Antibody Fv variants against a chemoreceptor zinc-binding domain

The antibody covers a largely helical surface on a chemoreceptor zinc-binding domain-containing protein from Methylococcaceae. Stretches near the two ends of the target sequence form this surface, mixing aliphatic and aromatic side chains with polar and charged ones.

Target sequence: MISFSNYMVQHVLYINGIQKCLKQHTEFNHKKPTECAFGKMFYADIKPKLDAFPKNKQDVIHELEQTHTAFHNAALRISHDNPDIEAAKQDAWLYSSKLINLLNGLEKM

Starting Fv: VH: QVQLVQSGAEVKKPGASVKVSCKGSGYNFAVYFIHWVRQAPGQRLEWIGEINAYLGLKYYNQKFKGRVTLTVDISASTAYMELSSLRSEDTAVYYCARLSLVGLFPAGLSVWGQGTLVTVSS VL: DVVMTQSPLSLPVTPGEPASISCRSSQSSKLSFFLNNLNWYLQKPGQSPQLLIYGISDRASGVPDRFSGSGSGTDFTLKISRVEAEDVGVYYCMQNLFGSATFGQGTKVEIK

The two are predicted to dock like this:
Amino acid sequence: MISFSNYMVQHVLYINGIQKCLKQHTEFNHKKPTECAFGKMFYADIKPKLDAFPKNKQDVIHELEQTHTAFHNAALRISHDNPDIEAAKQDAWLYSSKLINLLNGLEKM
Amino acid sequence: QVQLVQSGAEVKKPGASVKVSCKGSGYNFAVYFIHWVRQAPGQRLEWIGEINAYLGLKYYNQKFKGRVTLTVDISASTAYMELSSLRSEDTAVYYCARLSLVGLFPAGLSVWGQGTLVTVSS
Amino acid sequence: DVVMTQSPLSLPVTPGEPASISCRSSQSSKLSFFLNNLNWYLQKPGQSPQLLIYGISDRASGVPDRFSGSGSGTDFTLKISRVEAEDVGVYYCMQNLFGSATFGQGTKVEIK
């Protein structure tokens, strides 16, 4: 049984790691979408079994994958030497909230 | 220092369109989300939508779908809200506001424009 | 669609006394917990709204410490420990989600 709450927890832990580095003015060790705890679980447990889900749930899982990748692409630009860091933060916030909303929807399906 | 200044009051007839401007100063305008909010006389605040020109993103309250268009002129540091097919119930004060963040978490709509009264009457 | 429900809608107060305003979200308590996205605004008569509280409990810059926010899940509270004359106006809670935001109905605070 797949629990999308575990994915929410991993995403929140990842965000809090970035938040801590921003507060401390240190560098966060950014991961690729496939290398974070969320991604390791997703590509091991969900992606290979995608066909086993109902079609409407498959579509939401696809959007989840795209949103998670977009979140990491935005988060990677969060660096103290990036003059566009504020845009990167705004972008990461948006994709983070979308990701959590998709996970909540999947949990109810 | 950070300011949002809106265009002046407008009087329109039903069926017309209105375009309200919101000029930002004191910060890098294009990289922040600008939200639009309205308030009919004696009514609650109502969210219209948001736009971020740098990210190329815009989102609308479904109640206004098809009637509202949000745009930004980056070189002028000005956001626009256009509302078409006006009805008398669209009479309201229209606000722009900037979303602020603390780290990766929203810190709310911290800077507001002064509001633009749009009156729709026959 | 998220609905934000405020209580009371009208709150007459005596200066120096405490005031309390509640806000309930129709959004899932799990989602609200993860987003930490509940704000409070004050709209004084004839003015634009001003941010008071963000992130459920954090005061915006320049907001006196007599204002405090609390809550979790779907239930949130704004407290004014000692109401002053300049605190009159309409208080709104607001929840900001992906591509969406929703305001409560407002609570009119006035001196009786």

All structures and binding changes here are computed, with none measured at the bench. Residues are numbered sequentially along each chain, not by an antibody scheme. Each variant is compared with the parent sequence, meaning the best design at that point.

1. Heavy-chain p.Val31Leu, in CDR-H1, is predicted to be neutral. Valine only grazes target Gln90, whereas leucine rests against it and forms a backbone hydrogen bond. The closer contact brings no evident advantage, and the parent sequence keeps valine.

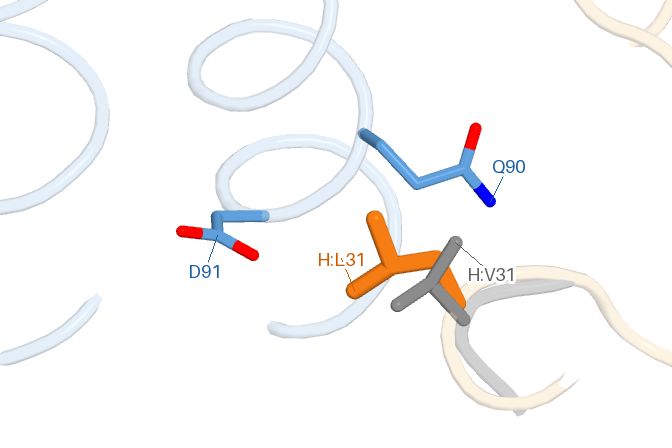
Heavy-chain p.Val31Leu near target Gln90 and Asp91, with the old side chain gray, the new one orange and target residues blue. Throughout, dashed lines are the polar contacts of just the one model drawn; a bond that most other predictions lack is treated as absent in the text.

2. Heavy-chain p.Leu104Ser, in CDR-H3, is predicted to weaken binding greatly. Leucine nestles against target Ile18, Ile78 and Lys89, with a backbone hydrogen bond to target Gln19. The serine variant cannot be placed reliably, so its contacts are unknown. A small polar side chain probably leaves this mostly hydrophobic pocket unfilled. Leucine stays.

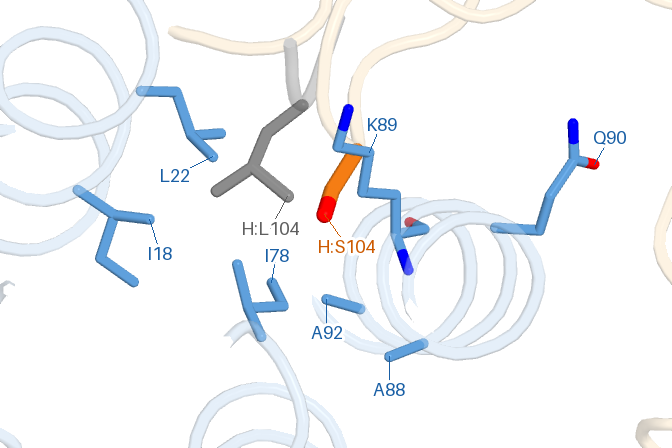
Heavy-chain p.Leu104Ser, overlaid on the parent pose beside target Ile18, Ile78 and Lys89.

3. Heavy-chain p.Val31Arg is predicted to boost binding substantially. Where valine hardly reaches target Gln90, arginine lies against both Gln90 and Asp91 and forms a salt bridge with the latter. Since leucine's added bulk makes little difference here, charge pairing is the likely explanation. This variant becomes the parent sequence.

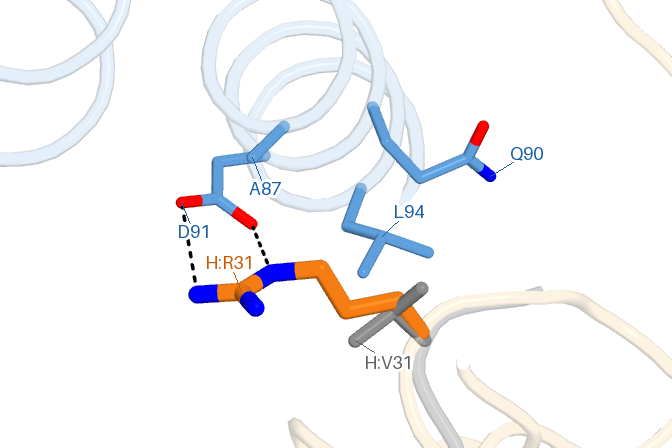
Heavy-chain p.Val31Arg with target Ala87, Gln90, Asp91 and Leu94.

4. Together, heavy-chain p.Phe33Asn, p.Leu101Ser and p.Gly103Gln are predicted to be deleterious. The first two mutations trade hydrophobic contacts with target Leu94, Gln90 and Trp93 for polar side chains with no stable partner. The new glutamine hydrogen-bonds to target Gln19 and meets Trp93, but the antibody shifts, gaining CDR-H2 contacts while losing the heavy-chain Arg31 salt bridge. No single mutation can be blamed, and none is kept.

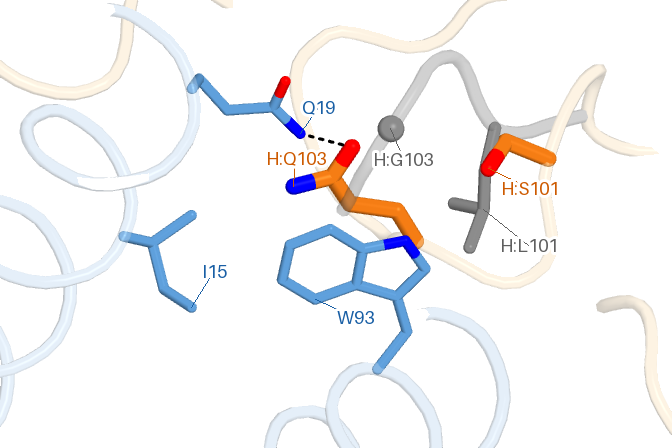
Heavy-chain p.Gly103Gln and p.Leu101Ser with target Ile15, Gln19 and Trp93.

5. Heavy-chain p.Tyr54Phe, in CDR-H2, leaves predicted binding about the same. Without its hydroxyl, the ring loses contact with target Asp91 but still covers Leu94, suggesting that the hydroxyl contributes little. The parent sequence retains tyrosine.

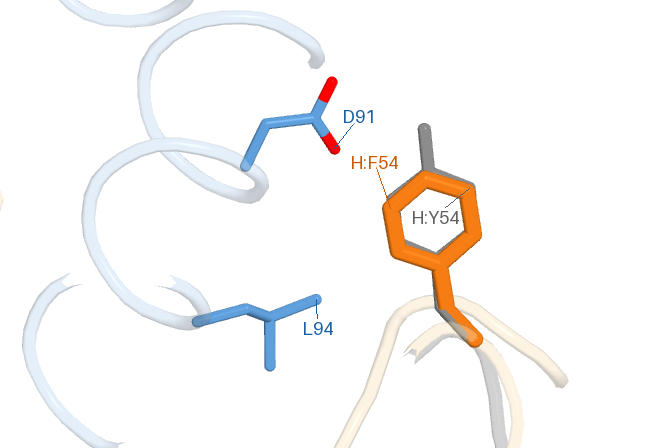
Heavy-chain p.Tyr54Phe beside target Asp91 and Leu94.

6. With heavy-chain p.Arg31Asp, the antibody is predicted to bind more weakly. Aspartate makes a backbone hydrogen bond to target Gln90, but the salt bridge to target Asp91 disappears, as does the contact between that residue and heavy-chain Tyr54. Losing the complementary charge plausibly explains the result, and arginine is retained.

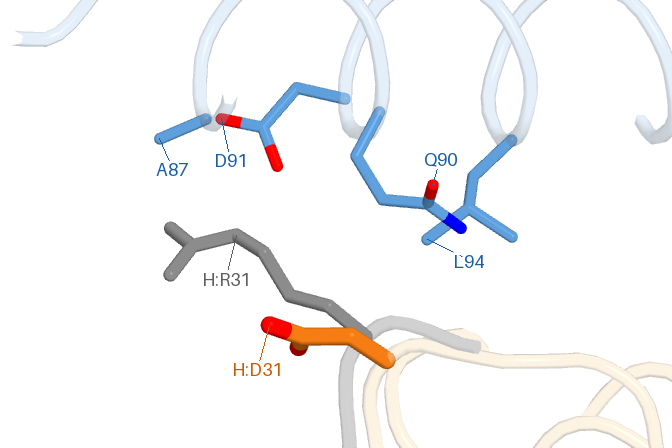
Heavy-chain p.Arg31Asp near target Gln90 and Asp91.

7. Heavy-chain p.Tyr59His, in CDR-H2, is predicted to be neutral. Both rings touch target Asn101, and histidine adds a hydrogen bond to it. That bond may merely replace one with water, giving little net gain. The parent sequence is unchanged.

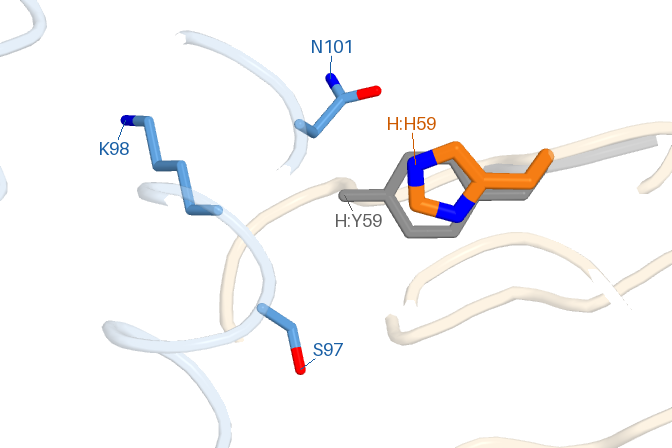
Heavy-chain p.Tyr59His with target Ser97, Lys98 and Asn101.

8. A variant combining heavy-chain p.Tyr59Val and p.Phe105Leu with light-chain p.Phe34Leu is more likely to bind, by the model. Heavy-chain Val59 nearly lets go of target Asn101, while heavy-chain Leu105 keeps target Ile15 and exchanges Asn16 for Gln19. In CDR-L1, light-chain Leu34 gives up target Val9, holds Val12 and Leu13, and gains a backbone hydrogen bond to Asn16. Heavy-chain Leu104 also picks up target Trp93. Smaller aliphatic side chains may seat the loops better, though their individual effects are unresolved. All three mutations are carried forward.

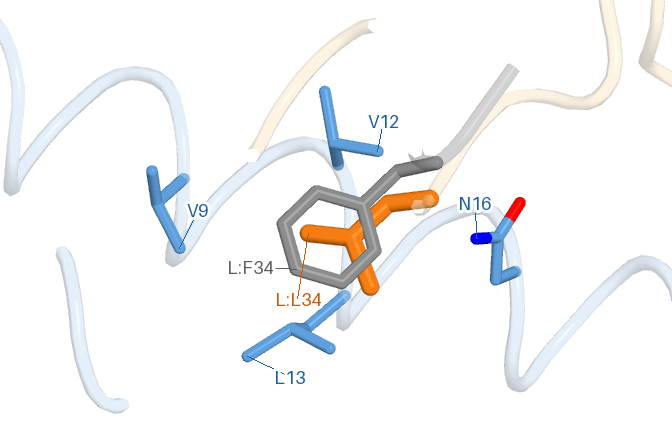
Light-chain p.Phe34Leu with target Val9, Val12, Leu13 and Asn16.

9. Heavy-chain p.Asn52Ile, in CDR-H2, is predicted to diminish binding. Asparagine sits against target Leu94, which isoleucine only brushes. Heavy-chain Phe33 moves from target Leu94 to Trp93, and heavy-chain Leu101 loses target Gln90, among other rearrangements. The branched side chain may disturb its neighbours despite being more hydrophobic. Asparagine stays.

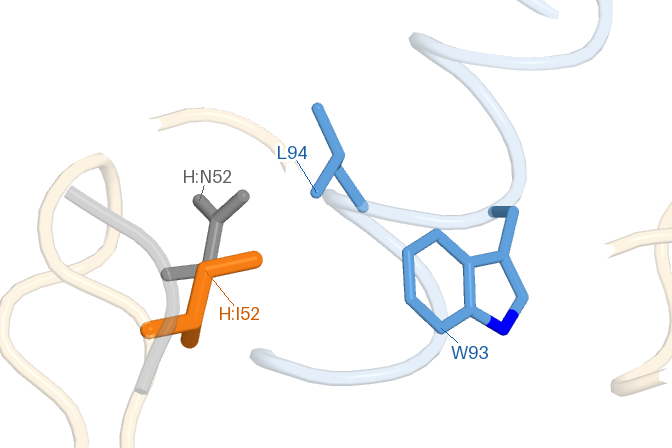
Heavy-chain p.Asn52Ile near target Trp93 and Leu94.

10. Heavy-chain p.Leu104Phe is predicted to be deleterious. Phenylalanine preserves leucine's contacts with target Ile15, Ile18, Lys89, Ala92 and Trp93, keeps the backbone bond to Gln19, and adds Ile78. These contacts do not explain the decline, although the rigid ring may fit less comfortably. The parent sequence keeps leucine.

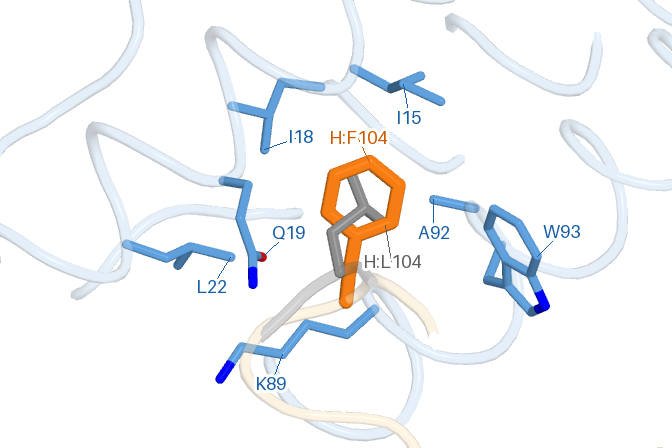
Heavy-chain p.Leu104Phe among target Ile15, Ile18, Lys89, Ala92 and Trp93.

11. Heavy-chain p.Leu101Ile, in CDR-H3, makes the antibody less likely to bind, by the model. Both isomers contact target Gln90 and Trp93, but nearby heavy-chain Leu104 exchanges target Trp93 for Ile78. Branching closer to the backbone may alter how the loop sits. The mutation is dropped.

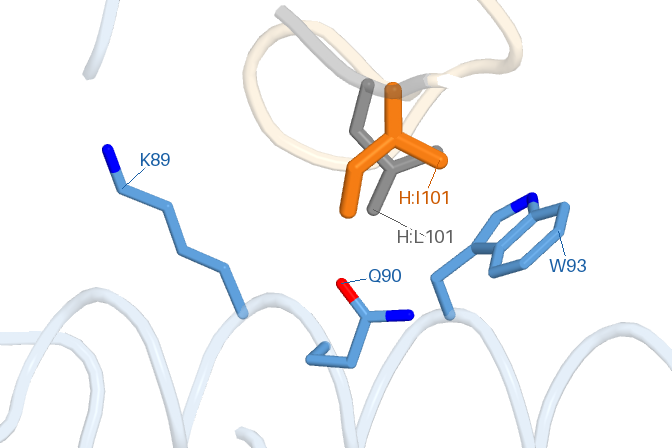
Heavy-chain p.Leu101Ile with target Lys89, Gln90 and Trp93.

12. Heavy-chain p.Leu55Ile and p.Val59Leu, with light-chain p.Lys30Leu, are predicted to strengthen binding. Each position keeps its partners: heavy-chain Ile55 lies against target Leu94, Tyr95 and Lys98, heavy-chain Leu59 skims target Asn101, and light-chain Leu30 meets target Val9. Heavy-chain Leu57 shifts from target Lys98 to Asn101. Leucine may suit the nonpolar target Val9 better than lysine does, but the contacts identify no clear cause. All three mutations enter the parent sequence.

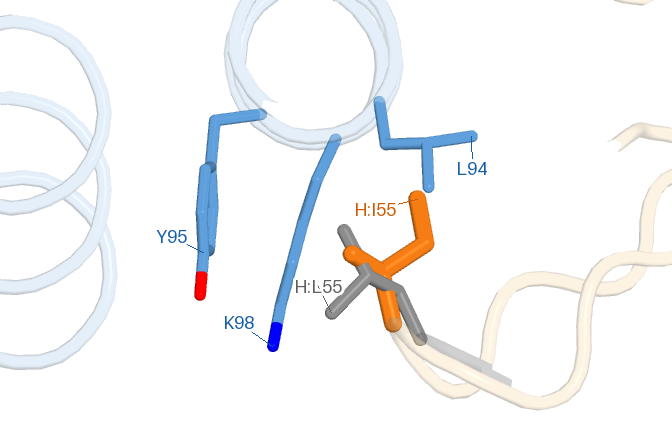
Heavy-chain p.Leu55Ile beside target Leu94, Tyr95 and Lys98.

13. Carrying heavy-chain p.Arg31Phe, p.Ile55Val and p.Gly103Tyr, the antibody is predicted to bind far more weakly. Phenylalanine touches target Gln90 but forfeits the Asp91 salt bridge. Valine keeps isoleucine's partners, and tyrosine spreads over target Gln19, Leu22 and Lys23, where glycine makes little contact. The lost charge pair probably contributes, though the other mutations may share responsibility. None is retained.

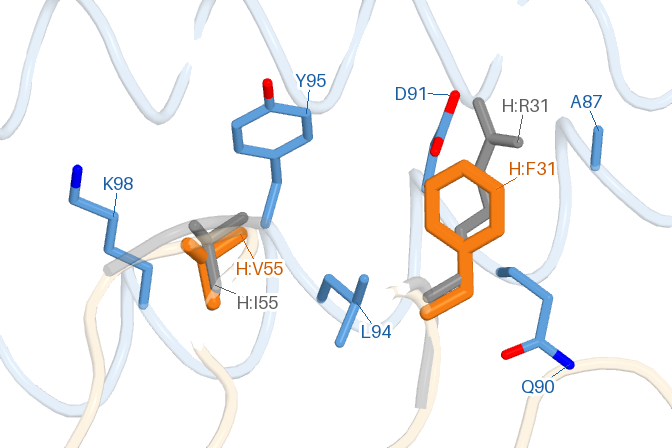
Heavy-chain p.Ile55Val and p.Arg31Phe with target Gln90, Asp91, Leu94, Tyr95 and Lys98.

14. Heavy-chain p.Ile55Tyr is predicted to be strongly deleterious. Tyrosine keeps target Leu94 and Tyr95 but loses Lys98, which heavy-chain Leu57 takes up. Heavy-chain Arg31 and Tyr54 also lose their packing against target Gln90 and Leu94, respectively. The ring is probably too bulky to fit without displacing its neighbours, and isoleucine stays.

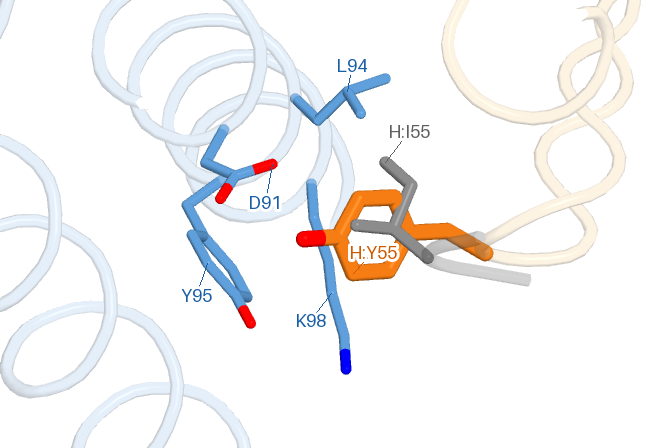
Heavy-chain p.Ile55Tyr near target Asp91, Leu94, Tyr95 and Lys98.

15. The combination of heavy-chain p.Asn52Asp, p.Ile55Leu and p.Val102Ile is predicted to diminish binding sharply. Aspartate largely withdraws from target Leu94, leucine loses target Lys98, and the new isoleucine preserves valine's backbone bond to target Gln19. Earlier parent sequences tolerate heavy-chain Leu55, so a new negative charge beside a hydrophobic patch is a plausible cause, though it is not tested alone. The parent sequence stands.

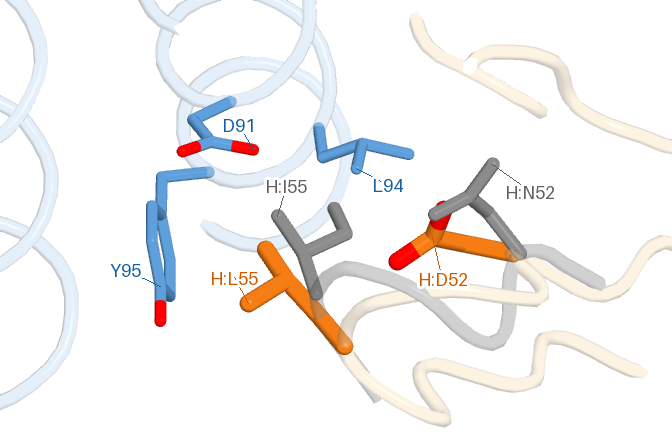
Heavy-chain p.Ile55Leu and p.Asn52Asp with target Asp91, Leu94 and Tyr95.

The best design is variant 12, which is predicted to bind much more tightly than the start and has a confidently modelled interface. It carries heavy-chain p.Val31Arg, p.Leu55Ile, p.Tyr59Leu and p.Phe105Leu, plus light-chain p.Lys30Leu and p.Phe34Leu.

Final Fv: VH: QVQLVQSGAEVKKPGASVKVSCKGSGYNFARYFIHWVRQAPGQRLEWIGEINAYIGLKLYNQKFKGRVTLTVDISASTAYMELSSLRSEDTAVYYCARLSLVGLLPAGLSVWGQGTLVTVSS VL: DVVMTQSPLSLPVTPGEPASISCRSSQSSLLSFLLNNLNWYLQKPGQSPQLLIYGISDRASGVPDRFSGSGSGTDFTLKISRVEAEDVGVYYCMQNLFGSATFGQGTKVEIK

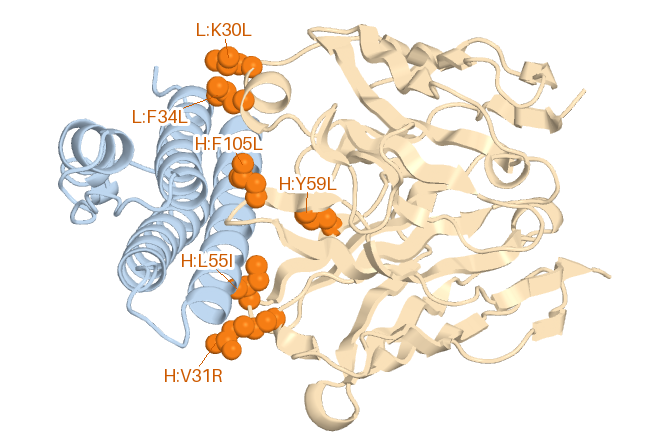
The final complex, with the target pale blue, the antibody pale orange and side chains that differ from the start as orange spheres.

For this target, the predictions favor closely fitted hydrophobic contacts supported by a salt bridge from heavy-chain Arg31 to target Asp91. In CDR-H3, they favor leucine at position 104, among target Ile15, Ile18, Lys89 and Ala92, and at position 101, against target Gln90 and Trp93. The same loop makes backbone hydrogen bonds to target Gln19. Around target Leu94, the preferred arrangement includes heavy-chain Phe33, Asn52, an aromatic ring at 54 and isoleucine at 55. Leucines at heavy-chain 105 and light-chain 30 and 34 suit the stretch from target Val9 to Gln19, although their support comes only from combined mutations. Heavy-chain 59 appears permissive.

The predictions argue against removing the positive charge at heavy-chain 31, placing a small polar residue or an aromatic ring at 104, putting tyrosine at 55, or introducing isoleucine at 52 or 101. They appear to favor matching shape and charge over simply adding contacts.